# A minibinder against a Niastella DUF3805 protein

A methionine on one of the target's helices, a turn away from a glycine, gives this site a hydrophobic centre surrounded by charged side chains. The target is a DUF3805 domain-containing protein from Niastella, possibly just one domain of it. All structures here are predictions, and effects on binding are computed from them rather than measured.

Target sequence: MISFLVPYLFIVLNHLNINNVPMNEFELPKTWTKDFTITYSFSTTKFKFSYDSCIYTIQPGISVPQTGVFAMTDPDRTEILKMMHELKVNTIKSKKTIAAVSDGWEKSLHFGVYVIEAGTSYTMSDTHKEIFSNACEYLHGFVLMKRSKTK

Starting minibinder: SRRRIALYLARYVVREYREDSSSSSSSSDDDDDREAALERLIRELAELFGGREEREIFREALAEARSQ

In silico complex, binder last:
């Protein structure tokens, strides 16, 4: 006789969501604090930008994945965070679809605890797709340029 | 927009190239290795853009920045 508790919890949770009408549920910090991270993931390509360092894995073509690290400087933190604010990544809305697709793709961006997922199993407006793509391209390009400076 | 990111990356590459060139000897094997590394970076950056039009924007921005 326990099977009816779950629907009640969903109604309560949905009621809380309906009553909460913020301009943005996600807010980028003004400064990069020591506990803030930005994470990028696409297949075997993964970046984790932390306060002091960025750890990355890149798989170029058919090669073995390349893992590396570079130091995050004050300008690096400032420029990346400024770009994310200018792109308005906090406005991206992504909704998972019901249909599963086995031949798809998936990318994710984490800004601290907030997760933005995109891919064949997600719905996103054309405007939000552009913002998401610009953010991904910027972060990936940033890592490539940093890697090129380090051996 | 996609053009903004392409322009940003193109200008960054050119800035790095000019800064290194001003400090290097023109006759060393290090210059050849640096040129190869730069060309590899340019190819990798161009491949970030999924569309042919976006890659053309990047390559055009790179050419414009190099002409200065």
């Amino acid at each position: 006789m326990i099977s009816f508790l779950v629907p009640y919890l969903f109604i309560v949770l949905n009621h809380l969501n309906i009553n909460n009408v913020p301009m943005n549920e996600f807010e980028l910090p003004k400064t990069w604090t020591k506990d803030f991270t930005i994470t990028y993931s696409f297949s075997t390509t993964k970046f984790k930008f932390s306060y002091d360092s960025c750890i990355y894995t890149i798989q170029p073509g058919i090669s073995v994945p390349q893992t590396g690290v570079f130091a995050m400087t004050d300008p690096d933190r400032t420029e990346i965070l400024k770009m994310m604010h200018e792109l308005k990544v906090n406005t991206i809305k992504s909704k998972k679809t019901i249909a599963a697709v086995s031949d798809g793709w998936e990318k994710s961006l984490h800004f601290g605890v907030y997760v933005i997922e995109a891919g064949t199993s997600y719905t996103m407006s054309d405007t939000h797709k552009e913002i998401f793509s610009n953010a991904c391209e910027y972060l990936h390009g940033f890592v490539l340029m940093k890697r090129s400076k380090t051996k | 927009s996609r053009r903004r990111i392409a322009l940003y990356l193109a200008r960054y590459v050119v800035r790095e190239y000019r800064e290194d060139s001003s400090s290097s000897s023109s006759s060393s094997d290090d210059d050849d290795d640096r040129e190869a590394a730069l060309e590899r970076l340019i190819r990798e950056l161009a491949e970030l853009f999924g569309g042919r039009e976006e890659r053309e924007i990047f390559r055009e921005a790179l050419a414009e920045a190099r002409s200065q």

The methionine is Met145 and the glycine Gly141. The binder has 68 residues, so every higher number below belongs to the target. Each trial makes substitutions in the current lead, initially the starting design.

## The helix faces around Gly141

Binder Ile5, in helix 1, rests against Asn134, Glu137 and Tyr138. In helix 2, Leu45 covers Gly141 and Leu144, and Leu48 meets His140 and Leu144. Should I5V/L45A/L48Y bind worse than the current lead?

Result: Yes, it is predicted to bind far worse, and no reliable complex emerges. Alanine may leave a hollow over the glycine and tyrosine may crowd its neighbours, but their effects cannot be separated.

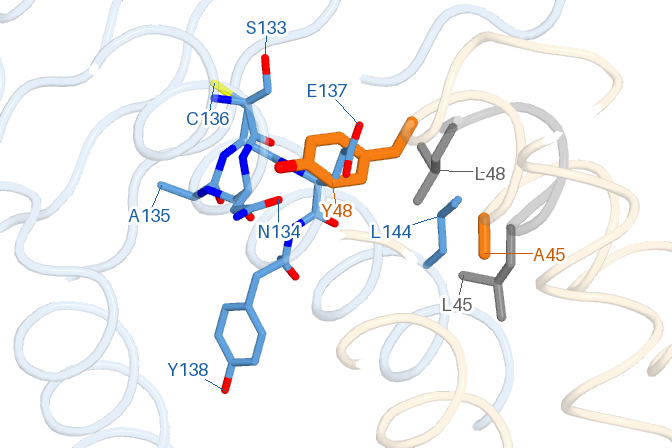
L48Y and L45A near Glu137, Tyr138 and Leu144, laid onto the earlier design's pose, with old side chains gray, new ones orange and target residues blue. These views use one predicted model apiece and draw its polar contacts as dashes; only those that persist from model to model count as bonds in the text.

Binder Phe49 lies against Glu137, and Glu54, in helix 3, brings a like charge near that same residue. What does F49W/E54A do to complex formation?

Result: Complex formation is predicted to be disfavoured, and the binder's placement is uncertain. Removing a repulsion should be useful, so the bulkier tryptophan is a suspect, though an unproven one.

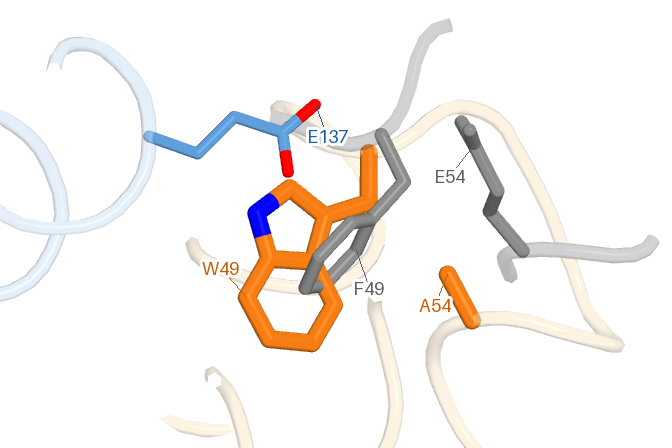
F49W and E54A beside Glu137.

Is I5L, which reshapes the side chain touching Asn134, Glu137 and Tyr138, a stronger binder?

Result: No, it is predicted to be weaker, with no dependable pose. Leucine is as large and hydrophobic as isoleucine but branches farther from the backbone, suggesting that shape matters here.

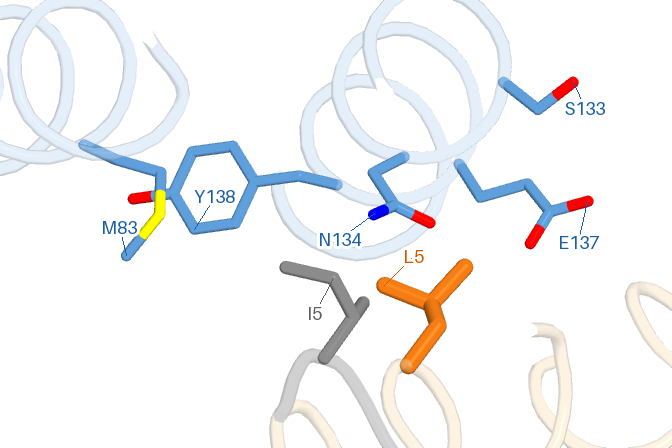
I5L among Met83, Asn134, Glu137 and Tyr138.

Binder Arg2 only grazes Glu130 and Asn134, while Ile5 and Phe49 both touch Glu137. Does R2F/I5V/F49Y do anything to binding?

Result: Yes, it weakens predicted binding and leaves the pose unresolved. Losing a positive charge near target glutamates could contribute, as could the added hydroxyl at position 49.

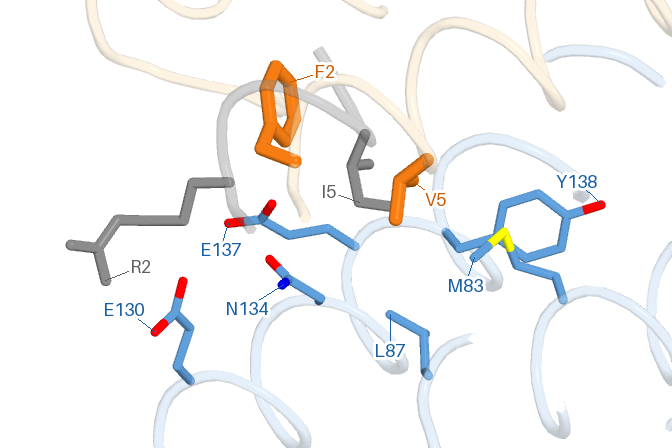
I5V and R2F near Glu130, Asn134, Glu137 and Tyr138.

## The rim of the site and its hydrophobic centre

Binder Glu16 lies against Lys149 and forms a salt bridge with it. Arg2 skims Glu130 and Asn134, and Arg4 skims Glu86 and Leu87. Does R2E/R4I/E16K help or hurt?

Result: It hurts the predicted binding badly, and the complex cannot be modelled reliably. Lys16 would face another lysine and Glu2 an acidic patch, so charge mismatch is a plausible cause.

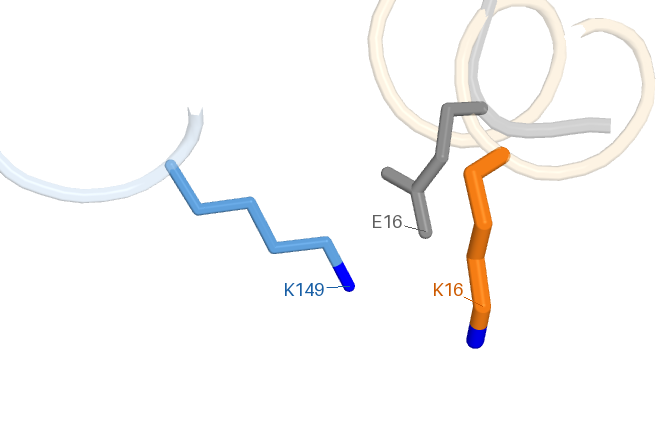
E16K beside Lys149, with the variant laid onto the earlier design's pose.

Binder Leu9 sits over Gly141 and Met145, one turn along from Ile5 and its contact with Asn134, Glu137 and Tyr138. Which way does affinity move with I5A/L9Y?

Result: Downward, in the prediction, with no clear binding position. Alanine may underfill one spot, while tyrosine may be too large where the glycine lets the helices approach closely.

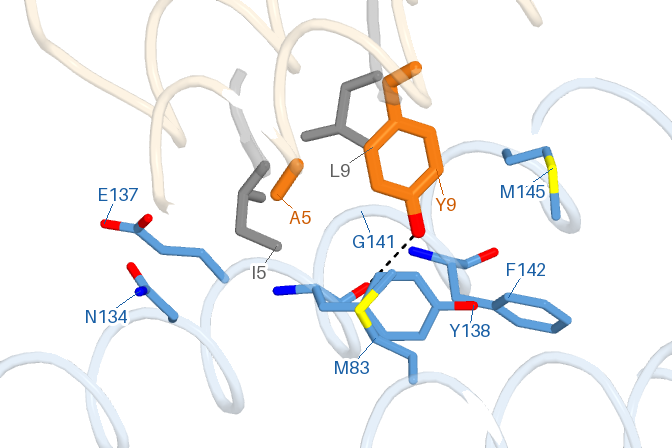
L9Y and I5A near Tyr138, Gly141, Phe142 and Met145.

Binder Tyr8 leans on Tyr138, Leu41 nestles against Leu144, Met145 and Ser148, and Arg4 just reaches Glu86 and Leu87. Should R4L/Y8M/L41F bind worse than the current lead?

Result: Yes, weaker binding is expected. A rigid ring may fit poorly in Leu41's place, but without a trustworthy pose that remains a guess.

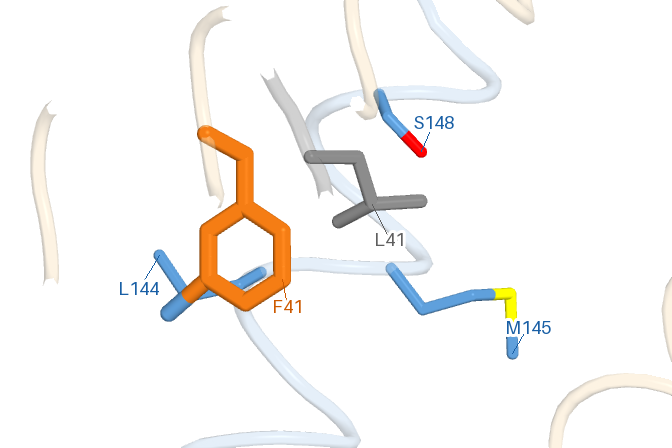
L41F against Leu144, Met145 and Ser148.

Ser1, at the binder's tip, makes a backbone hydrogen bond to Asn134. How does S1Q affect complex formation?

Result: It is predicted to leave complex formation essentially unaffected, and Ser1 stays. Glutamine only brushes Glu130 and Asn134, which suggests the original hydrogen bond contributes little.

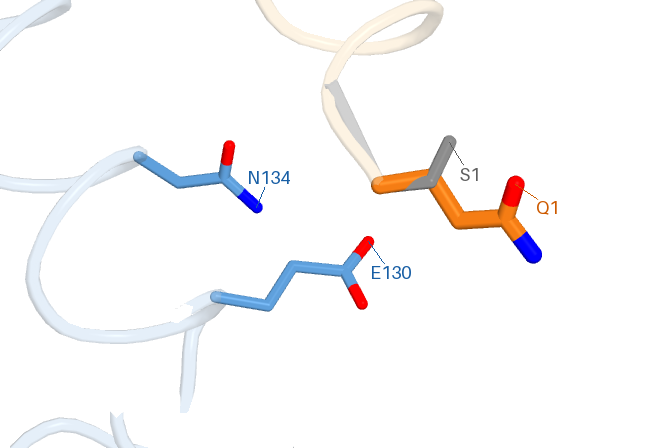
S1Q near Glu130 and Asn134.

Binder Glu44 touches Leu144 and forms a salt bridge with Arg147, Leu48 covers His140 and Leu144, and Arg2 lies at the fringe by Glu130 and Asn134. Is R2S/E44D/L48T a stronger binder?

Result: No, it is modelled as weaker, and its pose is uncertain. All three side chains shorten, so aspartate may fall short of Arg147 and threonine may cover less hydrophobic surface.

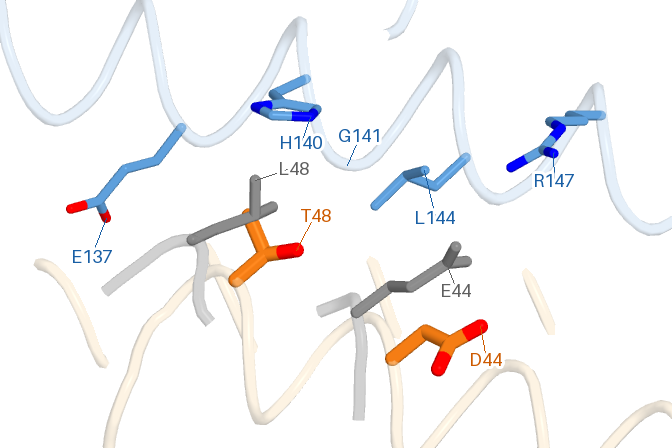
L48T and E44D near His140, Leu144 and Arg147.

## Around Tyr138 and Ser148

Does I5R, which puts a positive charge where isoleucine meets Asn134, Glu137 and Tyr138, do anything to binding?

Result: Yes, predicted binding weakens, and no convincing complex forms. Despite the nearby glutamate, the position seems to suit a compact hydrophobic side chain better than a long charged one.

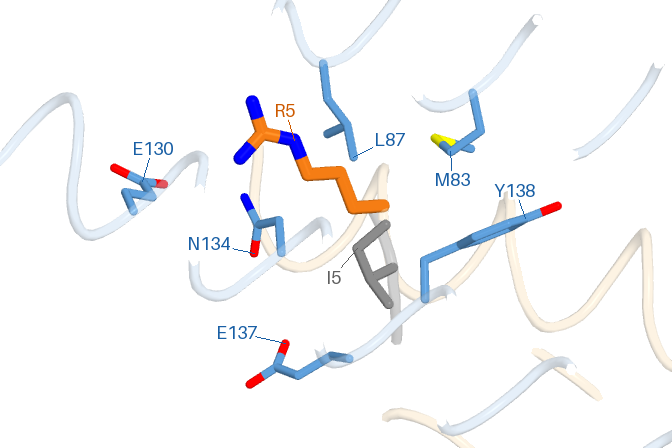
I5R among Leu87, Glu130, Asn134, Glu137 and Tyr138.

Binder Ala37, in helix 2, has no lasting contact with the target, whereas Ile5 touches Asn134, Glu137 and Tyr138. Does I5V/A37R help or hurt?

Result: It helps in the prediction, and this variant becomes the current lead. Val5 keeps the same partners, while Arg37 hydrogen-bonds to the backbone of Ser148 and lies against Lys151. Binder Tyr8 gains a hydrogen bond to Glu79, although binder Arg40 now approaches the like-charged Arg147.

Arginine's reach may supply a new anchor, but neither substitution is tested alone. Valine also appeared in two unfavourable combinations, so its own contribution is unclear.

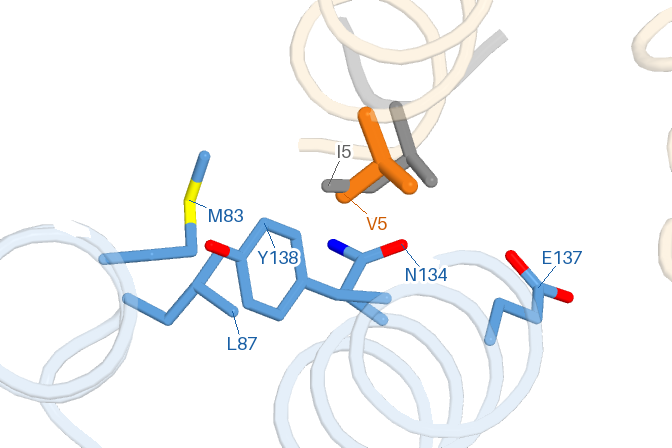
I5V among Leu87, Asn134, Glu137 and Tyr138.

Binder Tyr12 rests on Met145, and Leu48 on His140 and Leu144. Which way does affinity move with Y12F/L48N?

Result: Predicted affinity moves downward. Phe12 still touches Met145. Asn48 stays against His140 and hydrogen-bonds to it and to the backbone of Glu137, but leaves Leu144. The new bonds may not repay the lost hydrophobic cover, though removing Tyr12's hydroxyl could also matter.

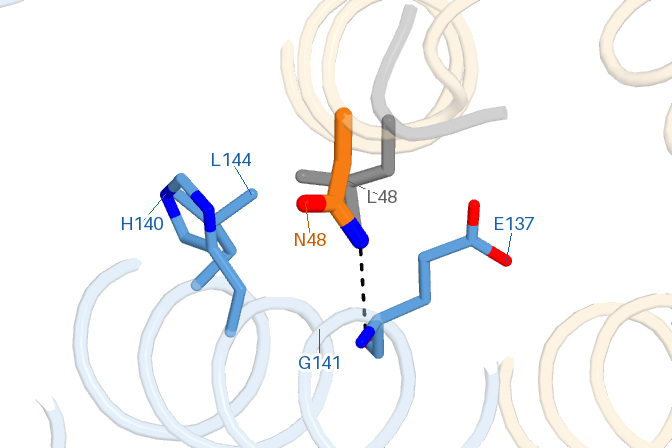
L48N near Glu137, His140, Gly141 and Leu144.

## The target helix carrying Glu79

Binder Tyr8 now hydrogen-bonds to Glu79 and lies against Met83 and Tyr138. Should Y8R bind worse than the current lead?

Result: No, it is predicted to bind far better, and it becomes the current lead. Arg8 forms salt bridges with Glu79 and Glu86 and runs along Lys82 and Met83. Pairing with these acids probably outweighs repulsion from Lys82.

Other binder contacts shift too. Arg2 pairs with Glu137, Tyr12 hydrogen-bonds to the backbone of Asp76, Leu9 trades Met145 for Tyr138, and Leu48 leaves Leu144.

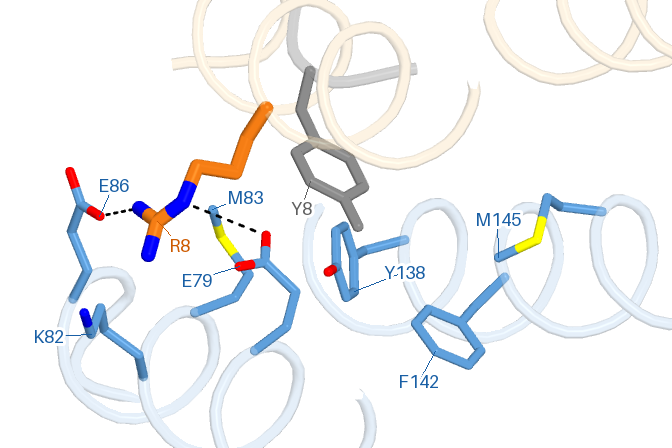
Y8R near Glu79, Lys82, Met83 and Glu86.

Binder Tyr12 hydrogen-bonds to Asp76 and touches Glu79, Phe142 and Met145, while Arg11 and Ser22 make no regular target contact. What does R11E/Y12Q/S22A do to complex formation?

Result: Complex formation is predicted to be favoured, and all three substitutions enter the current lead. Gln12 hydrogen-bonds to Glu79 and Tyr138 and lies against Tyr138 and Met145, while Glu11 and Ala22 remain out of contact. Arg8 loses its Glu79 salt bridge and its packing against Lys82, and binder Tyr17 loses a hydrogen bond to Ser148.

Glutamine may suit this partly polar spot, and alanine may steady helix 1, but credit cannot be assigned.

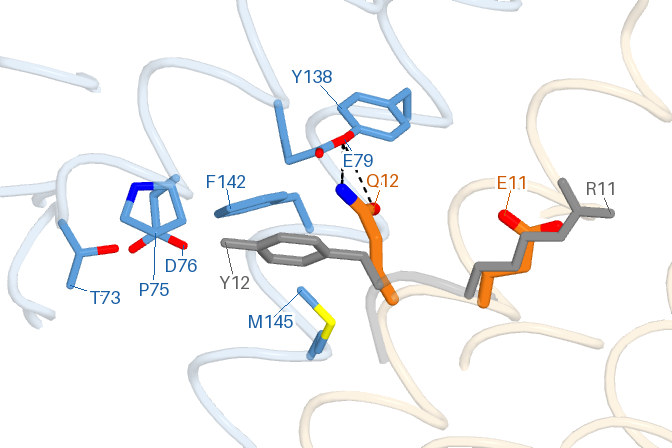
Y12Q and R11E near Asp76, Glu79, Tyr138 and Met145.

## Met83, Met145 and the binder's outlying positions

Binder Arg8 pairs with Glu86, touches Met83 and sits near Lys82. Val13 touches Met145, and Ala61, in helix 3, is out of contact. Is R8Y/V13I/A61L a stronger binder?

Result: No, it is predicted to be much weaker. Tyr8 hydrogen-bonds to the backbone of Glu79 and packs against Glu79, Lys82, Met83 and Tyr138, but cannot replace the salt bridge. Ile13 keeps Met145, Gln12 loses it, Leu61 stays clear of the target, and Tyr17 reaches Ser148 and Lys149. Since Y8R alone brought a large predicted gain, its reversal is the likeliest cause.

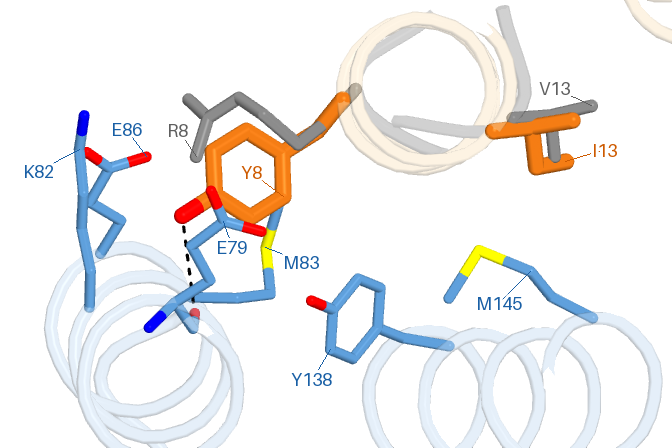
R8Y and V13I near Glu79, Met83, Glu86 and Met145.

Binder Ser23, Asp30 and Ala61, one in each helix, have no persistent target contact. Does S23A/D30P/A61L do anything to binding?

Result: Yes, it weakens predicted binding. The new residues also stay off the target, Tyr17 gains contact with Ser148 and Lys149, and Arg40 moves away from Arg147. These contacts do not explain the loss; proline or the larger leucine might disturb the binder's own fold.

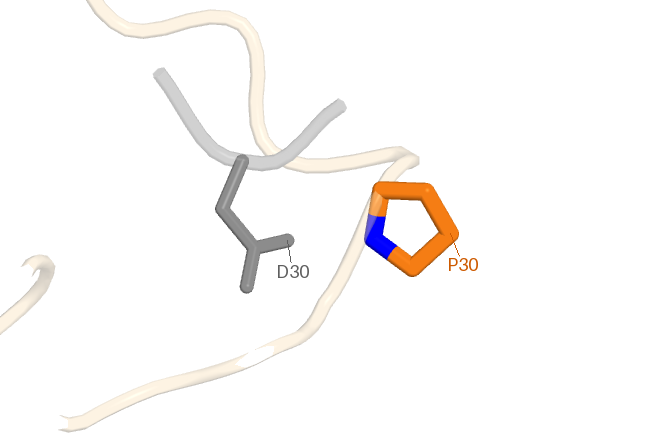
D30P, with the old binder laid onto the new pose and no target residue close enough to be drawn.

Binder Val13 rests against Met145. Does V13T help or hurt?

Result: Neither, according to the prediction, so valine stays. Threonine has a similar shape but is more polar, and it only grazes Met145, suggesting that this contact is a minor one.

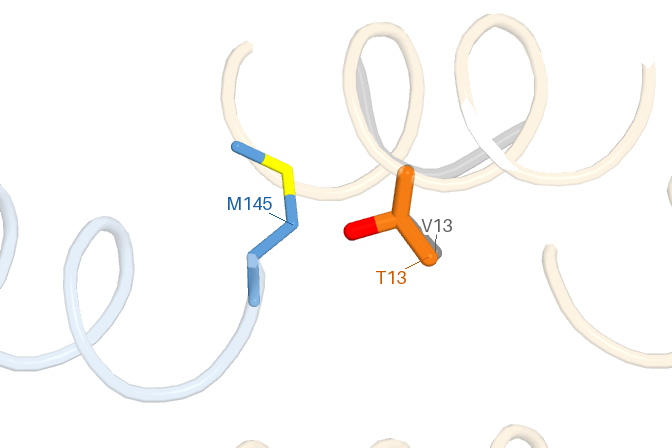
V13T beside Met145.

Binder Ser27, in a loop, and Glu47, in helix 2, make no sustained target contact, unlike Val13 on Met145. Which way does affinity move with V13T/S27G/E47V?

Result: Downward, as modelled. Thr13 packs against Met145, Gly27 and Val47 stay out of contact, Leu9 gains Phe142, and Tyr17 hydrogen-bonds to Ser148. Nothing there accounts for the decline. Because V13T alone was neutral, a looser loop or a less stable helix 2 may be responsible.

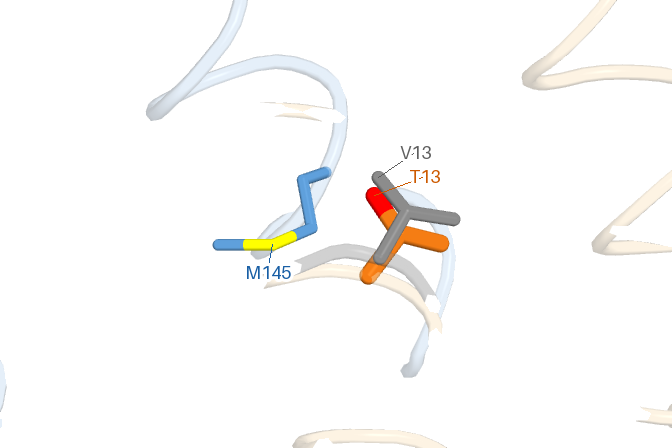
V13T and the neighbouring Met145.

## What this target wants from a binder

The best design overall carries I5V/Y8R/R11E/Y12Q/S22A/A37R. It is predicted to bind far better than the starting design, with a confidently modelled interface.

Final sequence: SRRRVALRLAEQVVREYREDSASSSSSSDDDDDREARLERLIRELAELFGGREEREIFREALAEARSQ

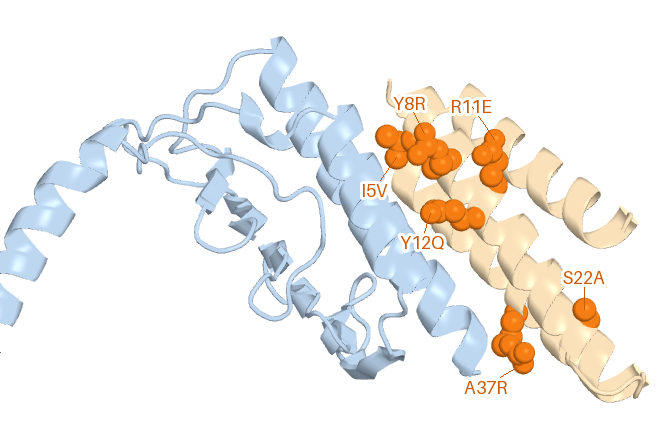
The whole final complex, with the target pale blue, the binder pale orange and side chains that differ from the start as orange spheres.

The predictions favour a hydrophobic centre of modest side chains. Binder Leu9 and Leu45 cover Gly141, Leu41 meets Leu144 and Met145, Leu48 meets His140, and Phe49 lies against Glu137, though these were only ever changed in combinations. Position 5 appears to suit valine or isoleucine against Tyr138, while position 13 tolerates threonine.

Around that centre, they favour long polar side chains matched to the target. The clearest case is arginine at binder position 8, beside Glu79 and Glu86. Gln12, bonding to Glu79 and Tyr138, and Arg37, reaching the Ser148 backbone, each belong to a favourable combination. Salt bridges complete the rim: binder Arg2 with Glu137, Glu16 with Lys146 and Lys149, Asp20 with Lys149, and Glu44 with Arg147.

The predictions argue against leucine or arginine at position 5 and, less directly, against reversing rim charges, adding bulky rings to the centre or making position 48 polar. Extra contacts alone do not ensure a predicted gain, and even substitutions away from the interface can carry a cost.